# Fitting an antibody Fv to an archaeal YhbY family protein

The surface this antibody covers belongs to a YhbY family RNA-binding protein from Euryarchaeota. It combines a hydrophobic patch, formed by helix and strand side chains, with a loop and helix rich in lysine and arginine. All structures and outcomes here come from computed models of the interface, and none is measured.

Target sequence: MQEEKRLPGKIRRRMRSMGIDISPAVNIGKRGIDAAMGEIDRQLKDLGLVKVKFLKSVVGERKELAREVAMRLDAELIEVRGRTFLLFRPREGWSKYLRKLRRGTGGGSNN

Starting design: VH: QVQLKESGPGLVAPSQSLSITCTVSGFSLNQNEISWIRQPPGKGLEWLGVIEYGILIHYNSAFLSRLSISKDNSKSQVFLKMNSLQTDDTAIYYCVRTRGGDSDVWGAGTTVTVSS VL: DVLMTQTPLSLPVSLGDQASISCRSSQSLLYSSGENYLEWYLQKPGQSPQLLIYKASNRASGVPDRFSGSGSGTDFTLKINRVEAEDLGLYYCFQDADPSNTFGGGTKLEIK

Structure prediction before any mutation:
Amino acid sequence: MQEEKRLPGKIRRRMRSMGIDISPAVNIGKRGIDAAMGEIDRQLKDLGLVKVKFLKSVVGERKELAREVAMRLDAELIEVRGRTFLLFRPREGWSKYLRKLRRGTGGGSNN
Amino acid sequence: QVQLKESGPGLVAPSQSLSITCTVSGFSLNQNEISWIRQPPGKGLEWLGVIEYGILIHYNSAFLSRLSISKDNSKSQVFLKMNSLQTDDTAIYYCVRTRGGDSDVWGAGTTVTVSS
Amino acid sequence: DVLMTQTPLSLPVSLGDQASISCRSSQSLLYSSGENYLEWYLQKPGQSPQLLIYKASNRASGVPDRFSGSGSGTDFTLKINRVEAEDLGLYYCFQDADPSNTFGGGTKLEIK
């Protein structure tokens, strides 16, 4: 399984910081990631930047499970933090989003 | 329910600065795009700029030197500032939640008149 | 910057006519994904603009099927199969392919 890294480090760090204030949108319980995959996909289509939480019934390999979710949904794994992980998938599609990042025009505040 | 409301100064003298506030509800600025669009009286739409996911900002290159977009997450607000106003900056100014094309939610707009 | 040229500037019609509006861009709006980042908007009198078509050919939610978009690259068309009174107003194409987005100049759909 290959982890795909498309975002510049500066953008990843900002998304990580923004993630502190994002509430989990989806829980992964004992039925595992397969049962949650559809809802995580729906949340990514709607929000683009989504936090997911592993319930206590899910033990072990949380980082590997998070990587698998990201790979299967064509999302970037921004951070794994405790029992949560933060995913990003641009609503407009990766090609357009990355072109915008490369073309980035200055002059505004990036929070 | 998703809502956006623009609040601006109404009347501004030439050469002064414009500040407009977009107050949003029903969604997070960190998870959405806010675009600024204006329409001069009797004329077409003009795209001014966007803030995406709360972190990436792009401007219409014609306005780059005098336009800035910023936000305050704690107040759920996005700000448009435009310097060096002239009479042809008179327009209705809109903030819009854009999603790259599958649905948009527009504010009602705020009219700014630039006149001595 | 991407220049968006709409024709015609004014399109007088009778109700029930088919109407066709052209939009040309100075640069391709097509991405390697196969998607064209071209939108169509309608602004009815006294209202905010509303999205009709996104990604060149997809109808936005609630838009009647008499509206259709077509084209790719630099040439795009909006068609209205049977014009109704509620369709009258200003039509704009819009590109969201370049980070500096642009509207076309507008087309007024009006009664003959």

Residues are numbered sequentially along each chain, not by an antibody scheme, and binder residues are labelled heavy or light. At the outset, heavy CDR-H1 and CDR-H2 cover target Met15, Met18, Ile22 and Phe88. Heavy CDR-H3 reaches target Asp46, and the light chain lies along the target helix from Ser95 to Arg103. Each step modifies the working design, the best one so far.

## Step 1. Heavy position 58

Phenylalanine in place of heavy His58 is a probable improvement, by prediction. The histidine, in CDR-H2, rests against target Lys100. Phenylalanine keeps that contact and extends to target Gly104, and a nonpolar ring plausibly suits both the lysine's hydrocarbon stem and the exposed backbone at a glycine. Elsewhere, heavy Glu33 gains a salt bridge to target Arg91, and light Ser32 a hydrogen bond to target Ser95. The mutation is kept.

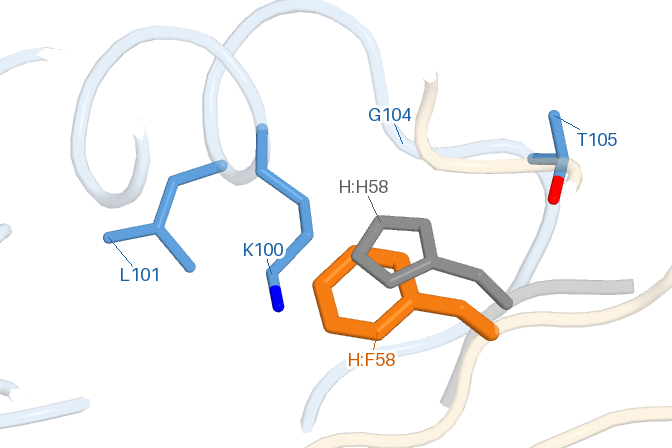
Phenylalanine (orange) in place of heavy His58 (gray), with target Lys100, Leu101, Gly104 and Thr105 (blue). The close-ups each come from a single predicted structure, whose polar contacts are dashed; a bond that most other predictions lack is treated as absent in the text.

## Step 2. Heavy positions 33, 53 and 54

With aspartate in place of heavy Glu33, phenylalanine in place of heavy Tyr53 and valine in place of heavy Gly54, the binder is predicted to hold the target more tightly. The shorter acid in CDR-H1 gives up the salt bridge to target Arg91 but also escapes the like charge of target Glu92.

In CDR-H2, the ring at 53 leaves target Phe88, Arg91 and Tyr97 for Met18 and Leu49. Valine meets target Ile11, Arg14 and Met15, whereas glycine only grazed Met18. Fuller coverage of the hydrophobic patch may explain the gain, though no single mutation can take the credit. All three are carried forward.

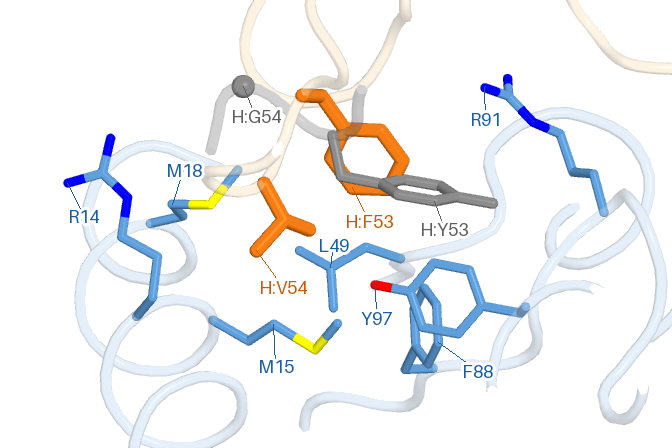
Phenylalanine in place of heavy Tyr53 and valine in place of heavy Gly54, with target Arg14, Met15, Met18, Leu49 and Phe88.

## Step 3. Heavy position 56

When isoleucine is modelled in place of heavy Leu56, the complex is essentially unaffected. Leucine lies against target Leu101 and Gly104, while its isomer only brushes target Arg14. Losing those contacts at so little cost suggests that they contribute little. The working design keeps leucine.

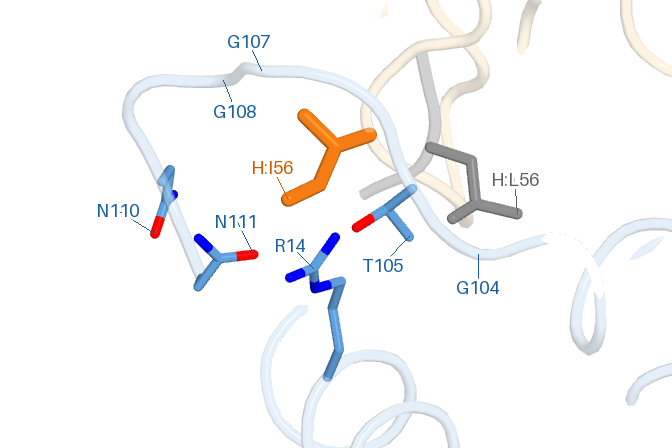
Isoleucine in place of heavy Leu56, with target Arg14, Gly104 and Asn110.

## Step 4. Heavy positions 33, 53 and 58

Alanine in place of heavy Asp33, tyrosine in place of heavy Phe53 and histidine in place of heavy Phe58 make a much worse predicted binder. Alanine loses a faint contact with target Arg91. Tyrosine turns from target Met18 and Leu49 to Phe88 and the Arg91 backbone, and histidine leaves target Gly104 while hydrogen-bonding to the Lys100 backbone. The new polar bonds seem not to repay the lost nonpolar contact, although the blame cannot be divided. The set is discarded.

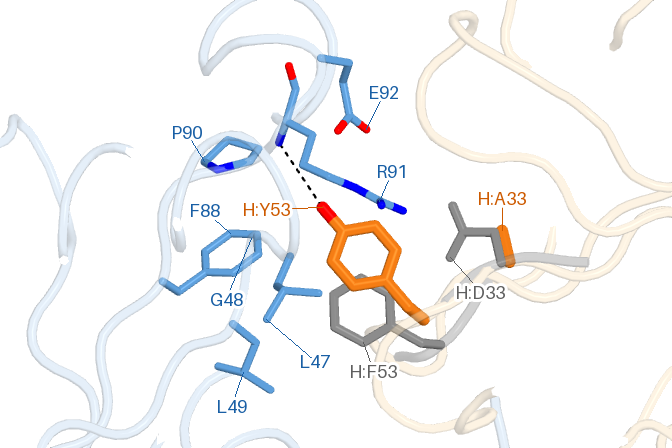
Tyrosine in place of heavy Phe53 and alanine in place of heavy Asp33, with target Leu49, Phe88, Arg91 and Glu92.

## Step 5. Heavy position 56

The variant with glutamine in place of heavy Leu56 is expected to associate about as readily as the working design. It exchanges leucine's hold on target Leu101 and Gly104 for glancing contact with Arg14, Gly104 and Asn110. Since a polar side chain and a branched hydrocarbon both serve, this position probably needs no exact fit. Leucine stays.

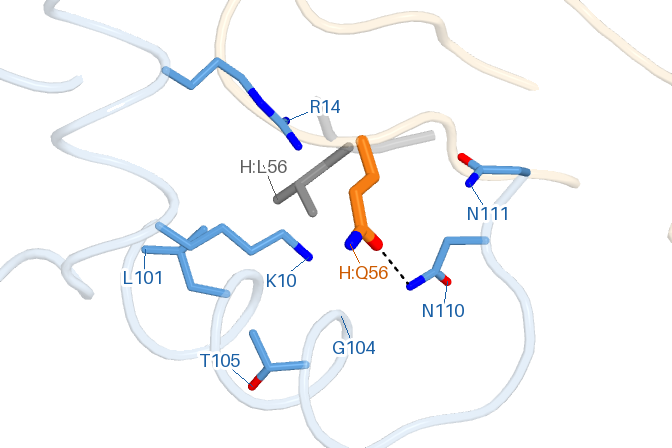
Glutamine in place of heavy Leu56, with target Arg14, Leu101, Gly104 and Asn110.

## Step 6. Heavy position 55

For glutamate in place of heavy Ile55, the computed verdict is an improved binder. Isoleucine contacts target Lys10, Ile11 and Arg14, whereas glutamate lies against Met18. An acid might suit this basic helix, but it forms no salt bridge in the model.

The benefit may instead come from a resettled CDR-H2. Heavy Phe53 gains target Met15, the heavy Val54 backbone hydrogen-bonds to target Arg14, and heavy Leu56 moves from target Leu101 to Ile11. Glutamate joins the working design.

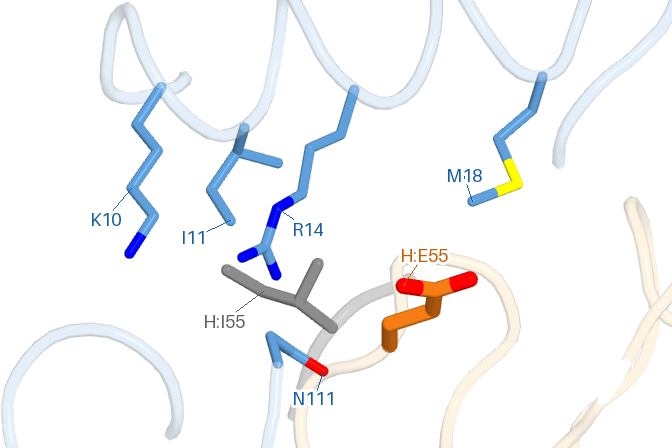
Glutamate in place of heavy Ile55, with target Lys10, Ile11, Arg14 and Met18.

## Step 7. Light position 96

Glutamate in place of light Asp96 is predicted to be a probable wash. Both CDR-L3 residues hydrogen-bond through their backbone to target Lys96, but the longer acid replaces the salt bridge with simple side-chain contact. The charge is unchanged, which may be enough beside this lysine. Aspartate is retained.

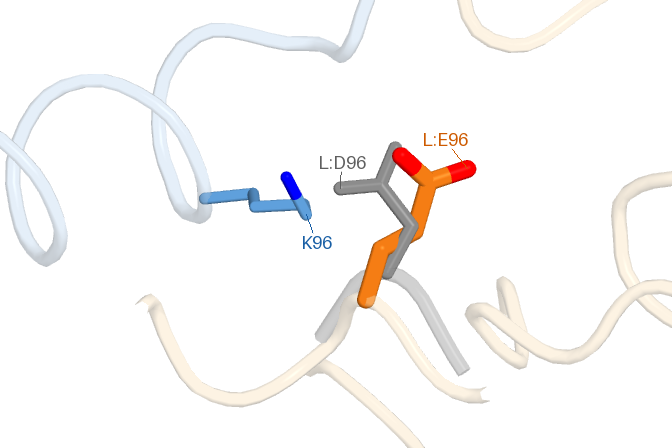
Glutamate in place of light Asp96, with target Lys96.

## Step 8. Heavy position 54, light positions 32 and 99

Given arginine in place of heavy Val54, histidine in place of light Ser32 and threonine in place of light Pro99, the binder is predicted to bind far less tightly. Arginine reaches target Phe88 and Tyr97 and pairs with Glu92, but approaches the like charge of Lys100 and loses the backbone bond to Arg14. Histidine forfeits the hydrogen bond to target Ser95, while threonine preserves proline's contacts with target Lys100 and Arg103.

Heavy Phe53 and Glu55 also release target Met15 and Met18, respectively. Disruption of CDR-H2 is one possible cause, but it is not isolated. None of these mutations is kept.

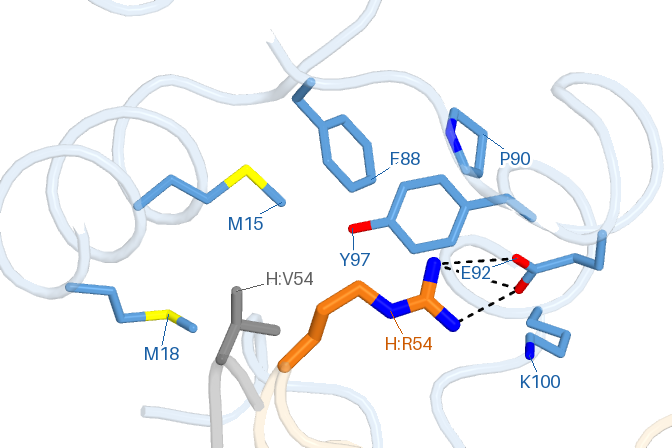
Arginine in place of heavy Val54, with target Met15, Phe88, Glu92, Tyr97 and Lys100.

## Step 9. Heavy positions 53 and 56, light position 100

When tyrosine is modelled in place of heavy Phe53, tryptophan in place of heavy Leu56 and arginine in place of light Ser100, the complex is severely destabilized. Previously the phenylalanine met target Met15, Leu49 and Phe88, the leucine met target Ile11, and the serine had no stable partner. The variant cannot be placed reliably on the target, so its contacts offer no explanation. The working design stands.

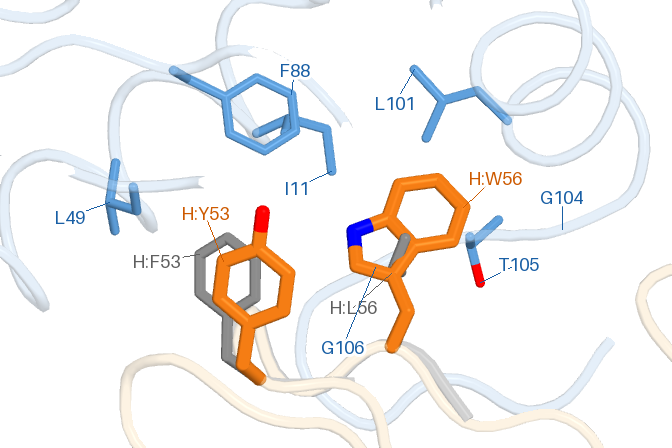
Tryptophan in place of heavy Leu56 and tyrosine in place of heavy Phe53, with target Ile11, Leu49, Phe88 and Leu101.

## Step 10. Heavy position 99

Threonine in place of heavy Arg99 brings no appreciable change in predicted binding. The CDR-H3 arginine hydrogen-bonds to the backbone of target Asp46, but also presses against the like-charged target Arg91. Threonine makes only a backbone hydrogen bond to Arg91, so the lost contacts and the relieved repulsion may cancel. Arginine remains.

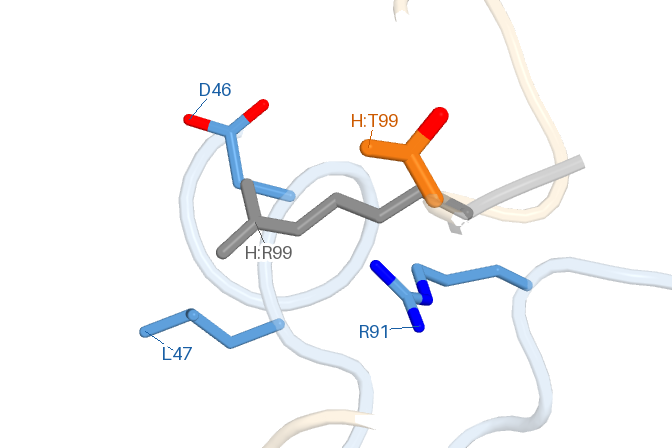
Threonine in place of heavy Arg99, with target Asp46, Leu47 and Arg91.

## Step 11. Heavy position 99

With tyrosine in place of heavy Arg99, the variant is expected to associate about as readily as the working design. The ring leans on target Arg91 without repelling it, but the bond to target Asp46 goes, as does a salt bridge that heavy Asp33 has by now formed with Arg91. This looks like another even trade, and it is not adopted.

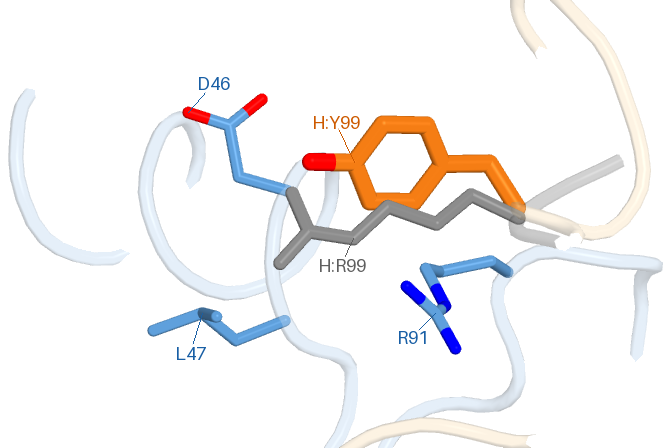
Tyrosine in place of heavy Arg99, with target Asp46, Leu47 and Arg91.

## Step 12. Heavy positions 31, 54 and 99

For tryptophan in place of heavy Gln31, tyrosine in place of heavy Val54 and asparagine in place of heavy Arg99, the computed verdict is a greatly impaired binder. Tryptophan retains target Ile22 and Leu47 but loses glutamine's hydrogen bond to the Leu49 backbone. Tyrosine spreads beyond target Met15 to Met18, Phe88 and Tyr97, and asparagine leaves target Asp46 and hardly reaches Arg91.

The binder shifts, with heavy Phe53 losing target Met15 and Phe88, and heavy Glu55 losing target Met18. The large rings may displace their neighbours instead of adding to them. All three mutations are dropped.

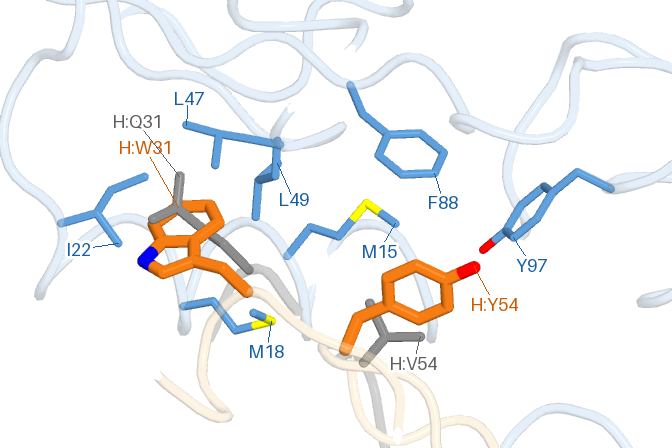
Tyrosine in place of heavy Val54 and tryptophan in place of heavy Gln31, with target Met15, Met18, Ile22, Leu47, Leu49 and Phe88.

## Step 13. Light position 55

Isoleucine in place of light Lys55 is a probable impairment, by prediction. The CDR-L2 lysine only skims target Arg91, and isoleucine makes no lasting contact, so the local change explains little. Heavy Phe53 and Glu55 again lose target Met15 and Met18, suggesting an indirect effect on how the Fv sits. Lysine is kept.

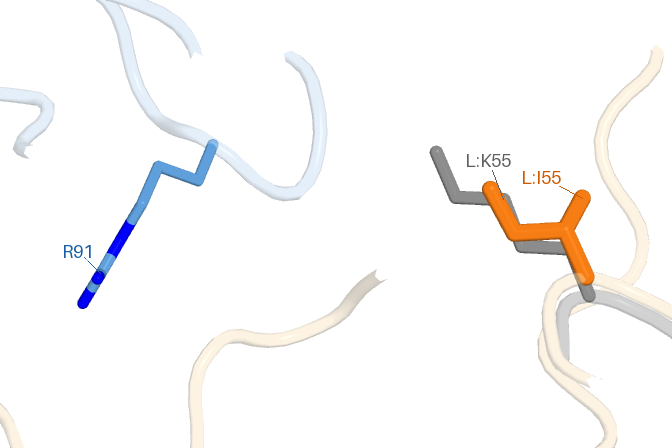
Isoleucine in place of light Lys55, with target Arg91.

## Step 14. Heavy position 103

With asparagine in place of heavy Ser103, the binder is predicted to bind more tightly. Neither residue has steady contact with the target, so the effect presumably passes through the shape of CDR-H3. Heavy Asp102 takes over from heavy Asp33 in the salt bridge to target Arg91, and light Lys55 hydrogen-bonds to that arginine's backbone. Heavy Arg99 gains contact with target Leu47. Asparagine is carried forward.

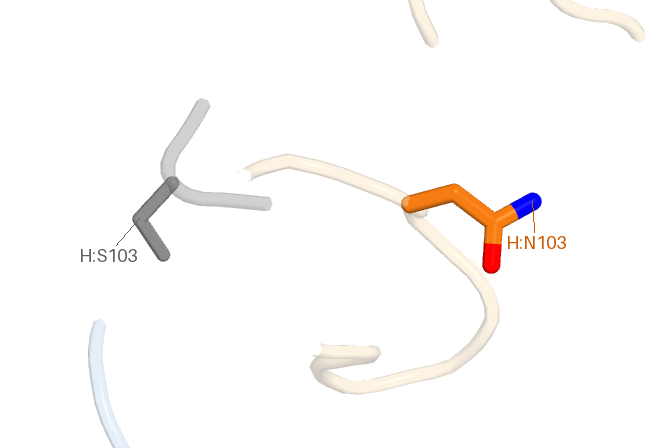
Asparagine in place of heavy Ser103, with the old binder laid onto the new pose and no target residue near enough to draw.

## Step 15. Heavy position 99

When tyrosine is modelled in place of heavy Arg99 in this new background, the complex is destabilized. Arginine now forms a salt bridge with target Asp46, touches Leu47 and bonds through its backbone to Arg91. Tyrosine lies against target Lys45, Asp46 and Arg91 and bonds to the Lys45 backbone, but cannot supply the charge pair. The mutation that was neutral in step 11 probably costs more because arginine is now better placed. Arginine stays.

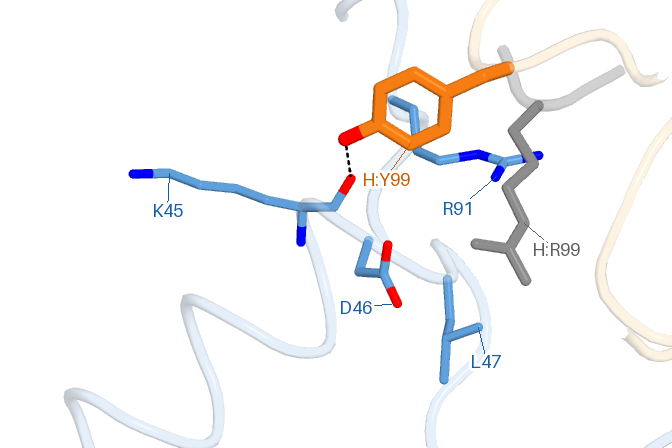
Tyrosine in place of heavy Arg99, with target Lys45, Asp46, Leu47 and Arg91.

## Step 16. Heavy position 53

Tyrosine in place of heavy Phe53 makes a worse predicted binder. Phenylalanine nestles among target Met15, Leu49 and Phe88, whereas tyrosine leaves them and hydrogen-bonds to the Leu47 backbone. Heavy Glu55 gains a salt bridge to target Arg14, but heavy Asn30 loses target Met18 and heavy Gln31 loses target Ile22. The hydroxyl's need for a polar partner seems to draw the ring off the hydrophobic patch, which also fits steps 2 and 4. Phenylalanine is retained.

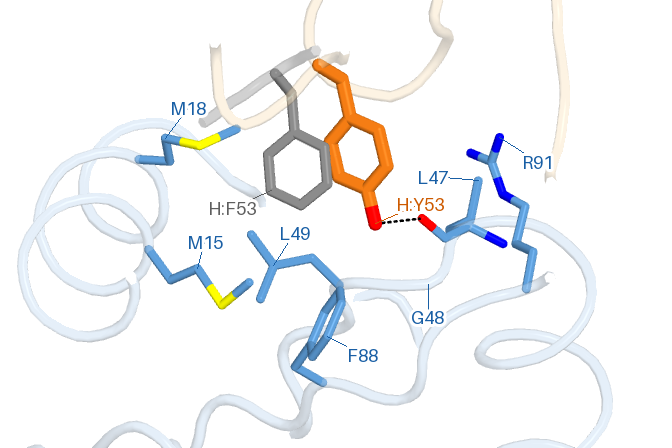
Tyrosine in place of heavy Phe53, with target Met15, Leu47, Leu49 and Phe88.

## What the target asks of a binder

The best design overall is that of step 14, carrying heavy Asp33, Phe53, Val54, Glu55, Phe58 and Asn103. It is predicted to bind far better than the start, through a confidently modelled interface.

Final design: VH: QVQLKESGPGLVAPSQSLSITCTVSGFSLNQNDISWIRQPPGKGLEWLGVIEFVELIFYNSAFLSRLSISKDNSKSQVFLKMNSLQTDDTAIYYCVRTRGGDNDVWGAGTTVTVSS VL: DVLMTQTPLSLPVSLGDQASISCRSSQSLLYSSGENYLEWYLQKPGQSPQLLIYKASNRASGVPDRFSGSGSGTDFTLKINRVEAEDLGLYYCFQDADPSNTFGGGTKLEIK

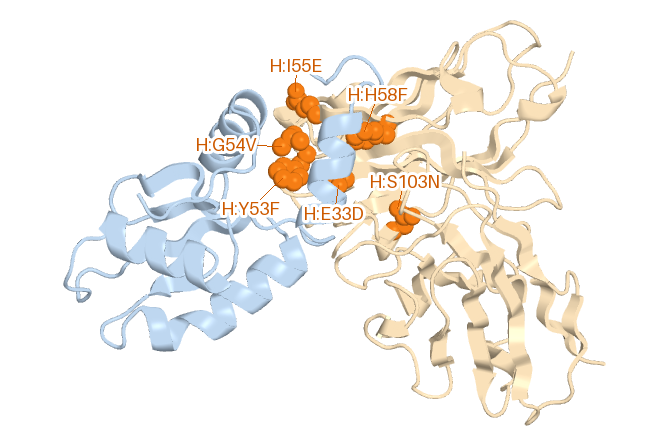
The final complex, with the target pale blue, the binder pale orange and side chains that differ from the start as orange spheres.

On the hydrophobic patch, the predictions favor a ring without a hydroxyl at heavy 53 and glutamate over isoleucine at heavy 55. Compact valine at heavy 54 and glutamine at heavy 31 accompany them, although neither is tested alone. Heavy 56 tolerates medium-sized side chains, polar or not.

Along the target's basic helix, the models favor phenylalanine at heavy 58 and accept either acid at light 96, with light Tyr31, Tyr37 and Pro99 supplying further contact. Around target Asp46 and Arg91, they favor heavy Arg99 and light Lys55, with heavy Asn103 apparently helping to position heavy Asp102.

The predictions argue against tyrosine at heavy 53 and, less certainly, against bulky residues at heavy 31 and 54. Above all, they disfavor changes that pull CDR-H2 off the target's hydrophobic patch, even when new hydrogen bonds or salt bridges appear in exchange.